Tuning a nanobody against a bacterial PfkB family carbohydrate kinase

The target kinase sequence: MKVLNVGSLNIDHTYQLERIVAPGETITSKQMSVYAGGKGLNQSIAIARAGIEVYHAGKIGIDGQFLIELCNDSGVNSTFIETGVIPTGNAIIQVTSQGQNSIILYPGANRSLDKAWMTKF

The starting nanobody (VHH): DVQLQASGGGSVQAGGSLRLSCVASQNLSGFAFVGWYRQVPGSQRERVALIYSDIAIYAGSVEGRFTISRDNAKNSIYLQMNNLKPEDSAVYYCRAMYINSYWGQGTQVTVSS

Predicted complex (target, then binder):
């Protein structure tokens, strides 16, 4: 059985802070963490771990090439992941020690996952 | 530039355990995924385990026996290997990946029957 899973691919940068930055303020983070994100990607990897042959279809920018390598190393076929000039979808996430967060999302290449693009599959 | 130093390999009898360590020259939180790979002569390097976004993934042949972990405070990646089999004998390489891929120099694991 072969599965084609269409979905988003994200790069999430999470900043560990004392507090959420205020307008006009500059603060230094204690740590920045990079996460491979996107519910679609996580679903594809879960399908591969179940032993099912899976293809992921989606779009990334040049900055998202590690997502191709992650797919390949996780048993997800990356043939239908297109690389273009628009940056990979990404989030900037501020997290405090009290568990507060704020999130800035840029859909990036994920915005191009429209009906016309989907007809290729 | 990032340097990874792998250690903890050695010789052990089947059924034994080893713990591999990999120390990075800088903070691992900036890498999108980290992992352990292994290679026997004449074969391609294969993924043993990796961590991405706090999720661990294992090769089917090691699931339930190996545990990957990382300690960002120590800039370290670990592989706890239990119930070792002769088929697990290989050079084990750690990896950290985001924009570029960085590899450790390898540590030999030899499992005798």
């Amino acid at each position: 059985m072969k599965v084609l899973n269409v979905g988003s691919l994200n790069i999430d940068h999470t900043y560990q802070l004392e507090r959420i930055v205020a307008p006009g303020e500059t603060i230094t983070s204690k740590q920045m963490s990079v996460y491979a994100g996107g519910k679609g990607l996580n679903q594809s990897i879960a399908i591969a771990r179940a032993g099912i042959e899976v293809y992921h279809a989606g779009k990334i920018g040049i900055d998202g090439q590690f997502l191709i390598e992650l797919c390949n190393d996780s048993g997800v076929n990356s043939t239908f992941i297109e690389t273009g000039v628009i940056p990979t979808g990404n989030a900037i996430i501020q997290v405090t020690s009290q568990g507060q967060n704020s999130i800035i999302l840029y859909p990036g290449a994920n915005r191009s996952l429209d009906k016309a693009w989907m007809t290729k599959f | 530039d990032v340097q990874l130093q792998a250690s903890g390999g050695g010789s052990v009898q089947a059924g034994g355990s080893l713990r591999l360590s990999c120390v990075a020259s800088q903070n691992l939180s900036g890498f999108a995924f980290v992992g352990w790979y292994r290679q026997v002569p004449g074969s391609q390097r294969e993924r043993v385990a990796l961590i991405y976004s706090d999720i661990a993934i294992y090769a089917g042949s090691v699931e339930g026996r190996f545990t990957i972990s990382r300690d960002n405070a120590k800039n370290s990646i670990y592989l706890q290997m239990n119930n070792l089999k002769p088929e697990d004998s290989a050079v084990y390489y750690c990896r950290a990946m985001y924009i570029n891929s960085y590899w450790g120099q390898g540590t030999q694991v030899t499992v005798s029957s």

The target site has a helical part, including N42, I45, R49, F66, E69, L70, D73 and S74, and a strand part, including I11, H13 and Q31 to A36. At the start, the binder's S29 in CDR1 lies along the strand, its Y52 in CDR2 sits against the helices, and its CDR3 brings R95 to target E69 and D73 and Y98 to target I11, H13, V34 and F66. Numbering is sequential along each chain and follows no antibody scheme.

All structures and binding outcomes here are computed predictions, and none was measured in an experiment. Each variant adds binder mutations to the best design so far, called the incumbent, and is compared with it.

1. G30L/F33Y/A56E is predicted to boost binding and becomes the incumbent. In CDR1, L30 rests against target M32, which glycine only grazed. Y33 keeps the old ring's contacts with target E69 and L70, gives up F66, and gains a hydrogen bond to D73, whose carboxylate is a natural partner for a tyrosine hydroxyl. In CDR2, E56 stays at the fringe of target R49, as alanine did. The CDR1 gains seem the likelier explanation, though no mutation is tested alone.

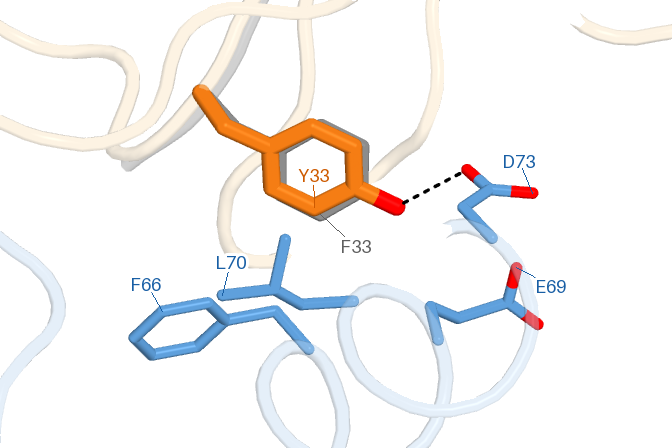
Binder mutation F33Y beside target F66, E69, L70 and D73, with the old side chain gray, the new one orange and target residues blue. Only one of the repeated predictions is pictured each time, with dashes for its possible hydrogen bonds; the text goes by what most predictions agree on, which may be fewer bonds.

2. S53T/I57V/Y98E is expected to be a much weaker binder. It cannot be placed reliably on the target, so only the old contacts offer clues. Binder S53 hydrogen bonded to the backbone of target A36, and binder I57 was peripheral. Y98 covered target I11, V34 and F66 while hydrogen bonding to H13. Putting a charged glutamate into that largely hydrophobic patch is a plausible cause.

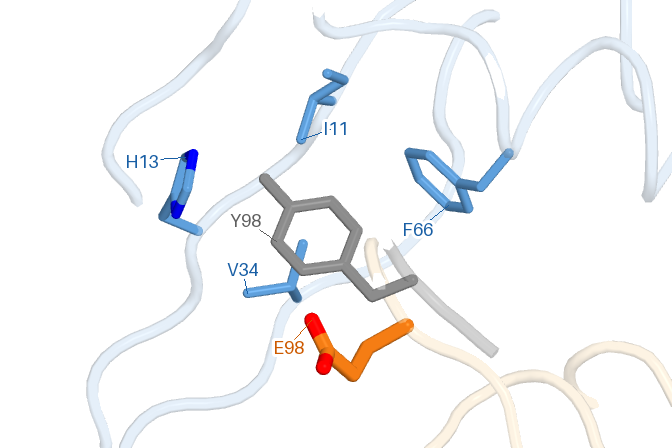
Binder mutation Y98E with target I11, H13, V34 and F66.

3. F31Y/Y33W is predicted to diminish binding sharply, and no dependable complex emerges. In CDR1, F31 only brushed target V34, whereas Y33 fitted against target E69 and L70 and bonded to D73. Tryptophan is bulkier and lacks the hydroxyl, so it may spoil that fit, although F31Y could also contribute.

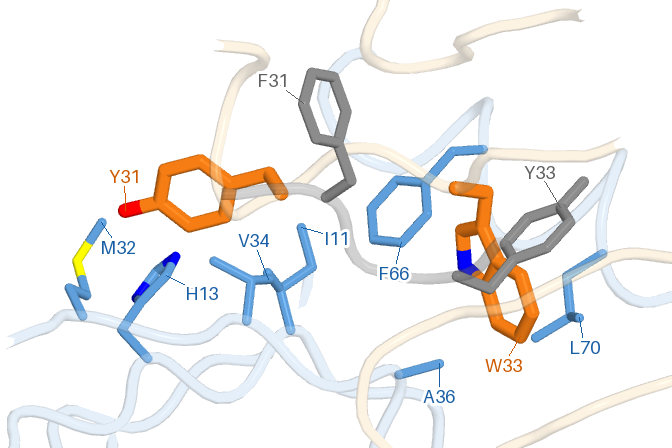
Binder mutations Y33W and F31Y, with target residues including M32, V34, F66 and L70.

4. With S29R/Y33D/Y98F, predicted binding falls steeply and the binder's position becomes uncertain. The small S29 was hydrogen bonded to target Q31 and the backbone of M32 and V34, an arrangement that arginine may crowd. Y33D removes a ring and would bring negative charge near target E69 and D73. Y98F removes the hydroxyl available to target H13. These possible costs cannot be separated here.

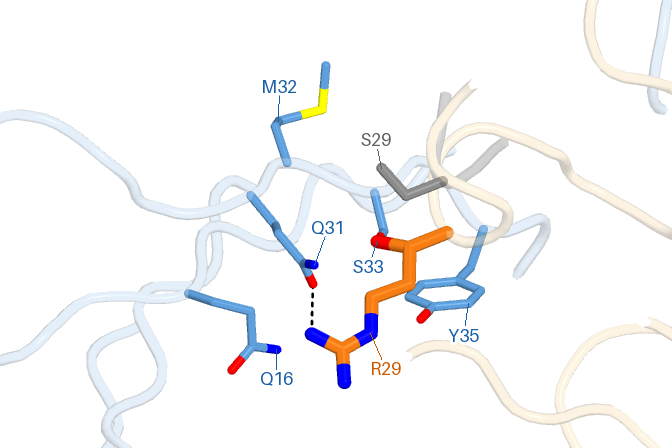
Binder mutation S29R near target Q31, M32, S33 and Y35.

5. A far weaker binder is expected from F31Y/I57F/R95S, which has no convincing bound arrangement. Binder F31 and I57 made only glancing contacts, but R95 formed salt bridges with target E69 and D73. Serine has neither the charge nor the reach to replace them, making R95S a natural suspect alongside the enlarged side chains at 31 and 57.

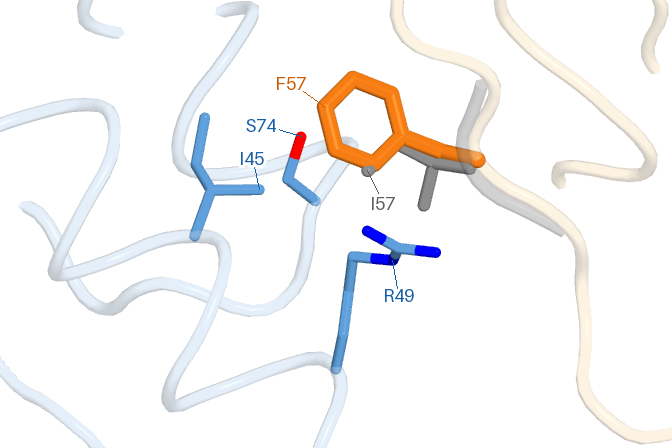
Binder mutation I57F, overlaid on the earlier design's pose, with target I45, R49 and S74.

6. S29T/I55T is expected to be a stronger binder, and both mutations are carried forward. T29 preserves the hydrogen bonds to the backbone of target M32 and V34 and the contact with S33, although it no longer engages Q31 in this model. In CDR2, T55 settles against target R49, which isoleucine scarcely reached. Threonine's preference for extended backbones may help at 29, and its smaller, polar side chain may suit the arginine next to 55.

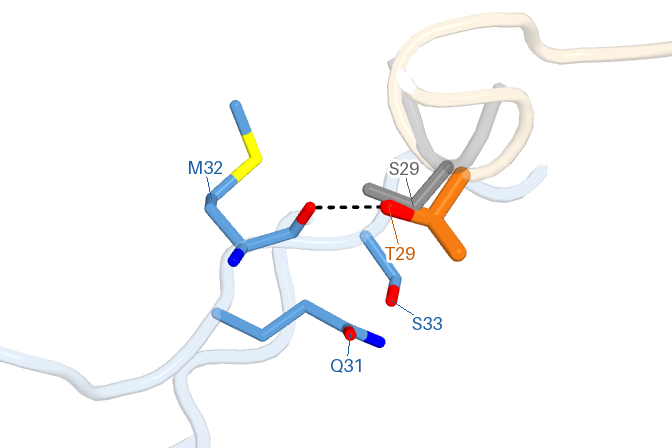
Binder mutation S29T alongside target Q31, M32 and S33.

7. L50F/S53I/R95F greatly diminishes predicted binding, leaving no trustworthy model of the complex. L50 in CDR2 nestled against target L70 and D73, and binder S53 bonded to the backbone of target A36. Both become bulkier, while phenylalanine at 95 cannot form salt bridges with target E69 and D73. The shared loss of R95 in this variant and variant 5 suggests that its charge matters.

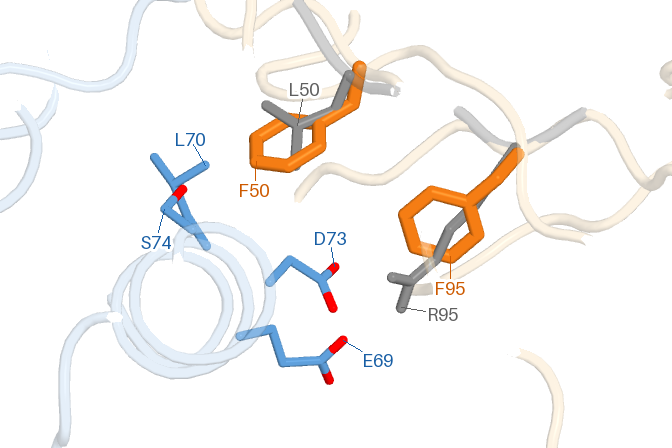
Binder mutations L50F and R95F, superimposed on the earlier design's pose, with target E69, L70, D73 and S74.

8. E56D/Y98F leaves predicted binding essentially unchanged, so the incumbent stays. D56 gains a backbone hydrogen bond to target R49. F98 still covers target I11, V34 and F66 but loses the hydrogen bond to H13. Either the ring supplies most of what tyrosine offers here, or the gain at 56 offsets the loss at 98.

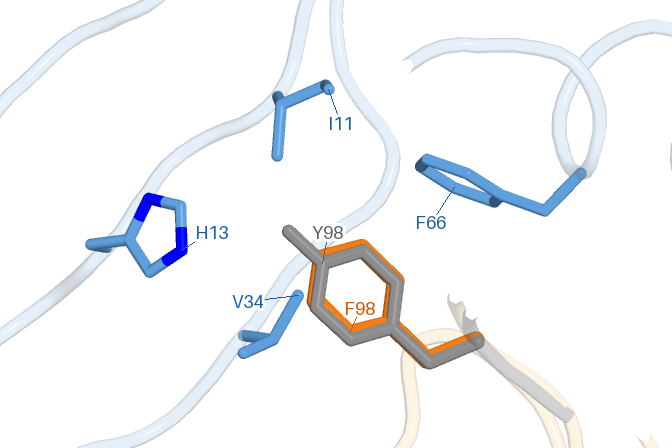
Binder mutation Y98F among target I11, H13, V34 and F66.

9. S53Q/R95H is predicted to diminish binding severely, with no reliable placement on the target. Glutamine may be too long to reproduce serine's bond to the backbone of target A36. Histidine is shorter than arginine and mostly uncharged at neutral pH, so it is probably a poor partner for target E69 and D73.

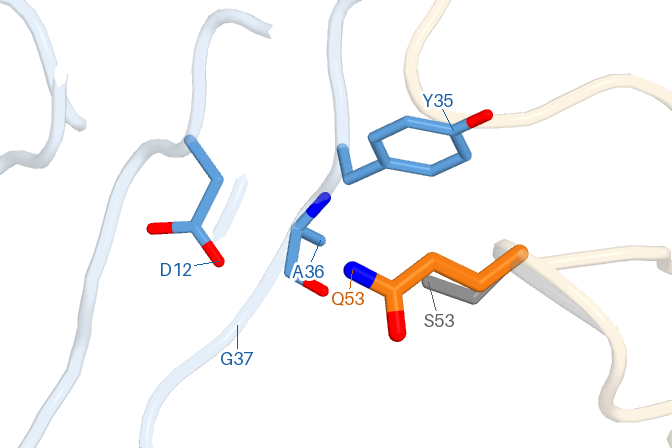
Binder mutation S53Q, laid onto the earlier design's pose, near target Y35, A36 and G37.

10. M97S/Y98G/I99Y is predicted to boost binding, making this reworked CDR3 part of the incumbent. G98 all but leaves the hydrophobic patch. Y99, replacing an isoleucine that merely skimmed target D63, takes over the contacts with target I11, V34 and F66, and both leans on and hydrogen bonds to H13. S97 trades methionine's packing against target F66 and E69 for a hydrogen bond to E69. Elsewhere, binder I57 closes on target R49, and binder S53 loses its bond to target A36. The patch appears to accept a ring from either loop position, and glycine's flexibility may help the new one settle.

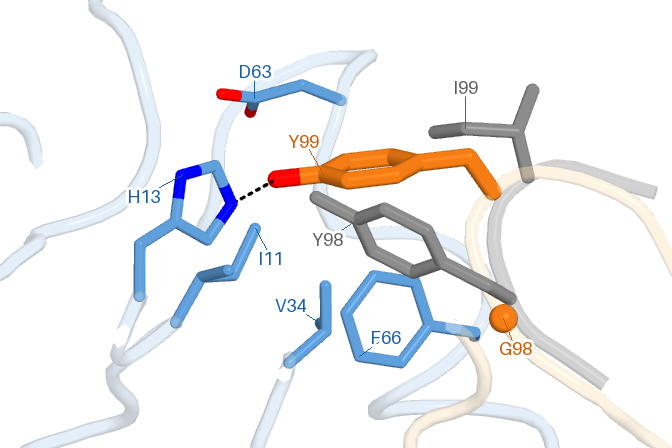
Binder mutations I99Y and Y98G with target I11, H13, V34, D63 and F66.

11. Y52I/S53G/G98L is expected to bind far more weakly, and its docking is unresolved. Binder S53 and G98 had little contact to lose, but Y52 hydrogen bonded to target N42 and lay against I45 and L70. Isoleucine keeps hydrophobic character without the reach or the hydroxyl, which could explain the drop. Adding and removing glycines may also disturb the loops.

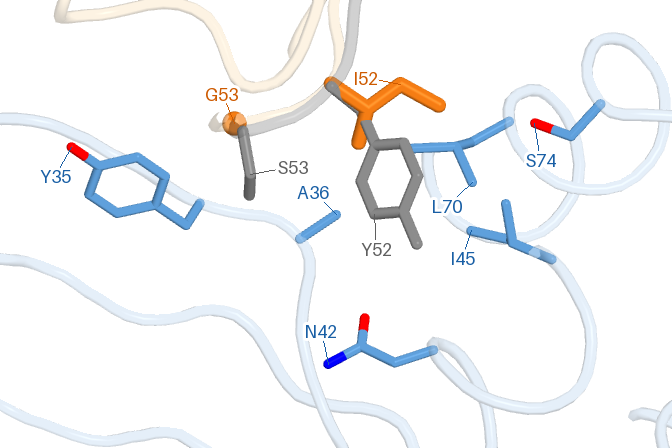
Binder mutations Y52I and S53G with target Y35, A36, N42, I45 and L70.

12. For T29I/L30I, the prediction is weaker binding. I29 retains the main-chain pairing with target V34 and the contacts that T29 now makes with target Q31 and S33, but loses the hydrogen bond to the M32 backbone. Binder position 30 is by now only lightly engaged with target M32 and V34, with either side chain. The hydroxyl shared by serine and threonine at 29 is therefore the likeliest missing piece.

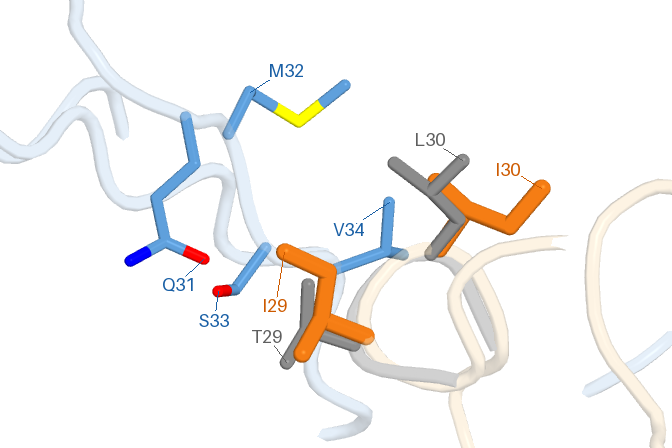
Binder mutations T29I and L30I along target Q31, M32, S33 and V34.

13. F31Y/R95Y/Y99W brings a large predicted loss of binding and no credible complex. The salt bridges from binder R95 to target E69 and D73 are again removed, and tryptophan may not fit where Y99 met target I11, H13, V34 and F66. F31Y alters a marginal contact with target V34, yet it also appeared in variants 3 and 5, so it cannot be assumed harmless.

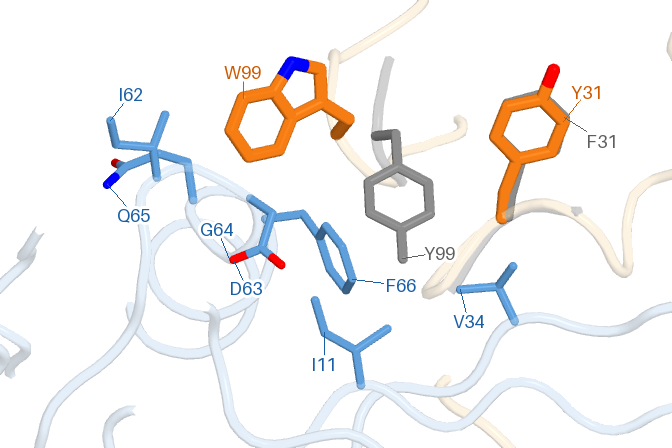
Binder mutations Y99W and F31Y, overlaid on the earlier design's pose, with target residues including I11, V34, D63 and F66.

14. S53G/D54E/S97P is expected to be a weaker binder. In CDR2, position 53 stays at the edge of target Y35, and position 54 has no consistent target contact before or after. P97 loses serine's hydrogen bond to target E69 and restricts the CDR3 backbone, either of which could be costly. Binder Y33 gains hydrogen bonds to the backbone of target E69 and L70 and closer contact with D73, evidently without making up the difference.

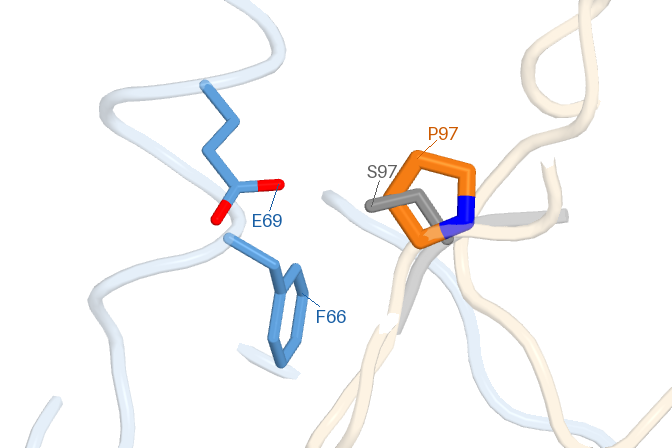
Binder mutation S97P next to target F66 and E69.

15. Y33F/L50F is predicted to diminish binding greatly. F33 still lies against target E69 and L70 but cannot hydrogen bond to D73. F50 keeps leucine's contacts with target L70 and D73 and adds S74, while binder T55 loses its hold on target R49. The result fits a useful role for the Y33 hydroxyl. However, the starting design also had F33, so crowding by F50 may account for part of so large a drop.

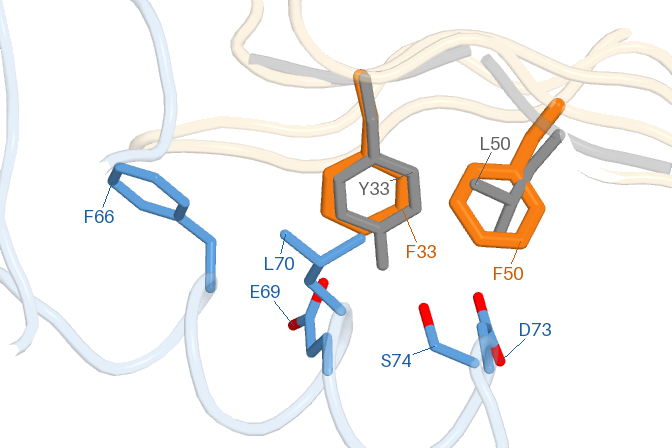
Binder mutations Y33F and L50F with target F66, E69, L70, D73 and S74.

16. Much weaker binding is expected of T29K/Y33N/Y99W, for which the bound geometry is uncertain. Lysine lacks the short hydroxyl side chain that reached the backbone of target M32. Asparagine lacks the ring that covered target E69 and L70, and tryptophan changes the shape and hydrogen bonding offered to target H13. Any or all of these could be responsible.

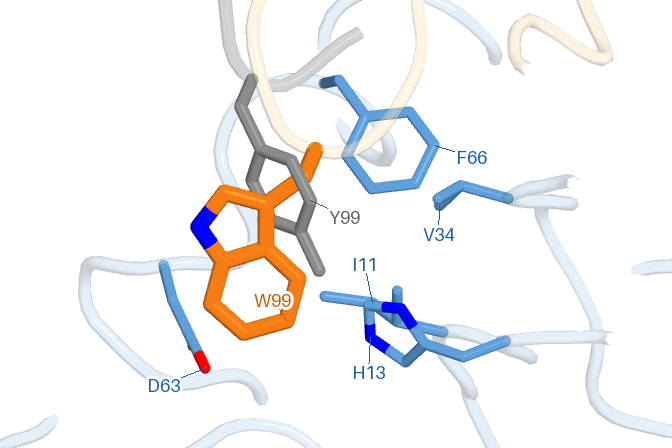
Binder mutation Y99W among target I11, H13, V34, D63 and F66.

17. L30I/Y52V/G98I is predicted to be a far weaker binder. I30 remains peripheral. V52 keeps contact with target L70 but loses I45 and the hydrogen bond to N42. Binder framework residue Y37 also lets go of target D73, and binder L50 loses target L70. New contacts, including those of I98 with target V34 and F66, do not compensate. As in variant 11, shortening Y52 is a plausible cause, but both variants also replace G98.

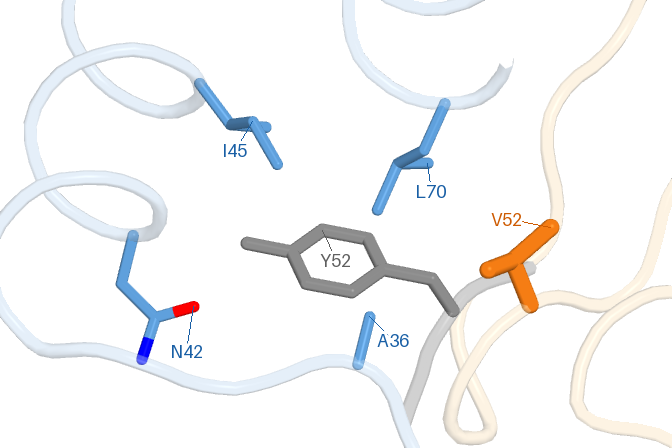
Binder mutation Y52V with target A36, N42, I45 and L70.

The best design overall is variant 10, which carries S29T/G30L/F33Y/I55T/A56E/M97S/Y98G/I99Y. Its interface is modelled with confidence, and it is predicted to bind much more strongly than the starting nanobody.

Its sequence: DVQLQASGGGSVQAGGSLRLSCVASQNLTLFAYVGWYRQVPGSQRERVALIYSDTEIYAGSVEGRFTISRDNAKNSIYLQMNNLKPEDSAVYYCRASGYNSYWGQGTQVTVSS

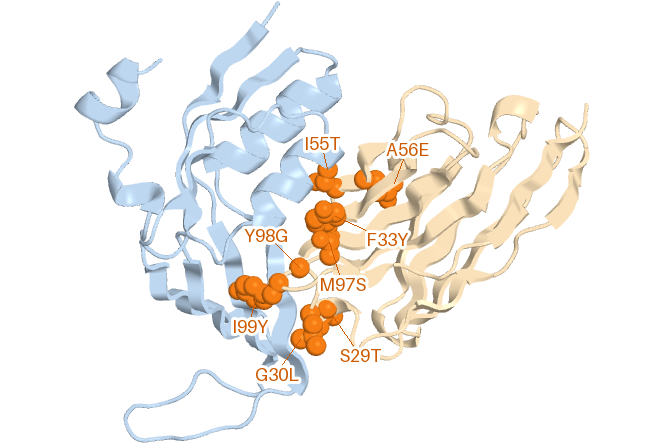
The whole final complex, with the target pale blue, the binder pale orange and side chains that differ from the start as orange spheres.

Against the target's acidic E69 and D73, the predictions favor positive charge and hydrogen bond donors. The binder supplies R95 for salt bridges, Y33 and framework Y37 for bonds to D73, S97 for a bond to E69, and framework R47 for the D73 backbone. Nearby, they favor leucine at binder position 50 and tyrosine at 52, which spans target I45 and L70 and reaches N42. Binder T55 and I57 rest against target R49.

Along the target strand, the predictions favor a small hydroxyl-bearing residue at binder position 29. The patch formed by target I11, H13, V34 and F66 appears to want an aromatic ring, best supplied here by Y99 following G98.

The changes to avoid, on these predictions, are replacing binder R95 or Y33, shortening Y52, enlarging L50 or Y99, removing the hydroxyl at 29, putting proline at 97, and directing an acidic side chain into the hydrophobic patch. Each was seen only alongside other mutations, so the advice is firmest where different substitutions agree, as at R95 and Y33.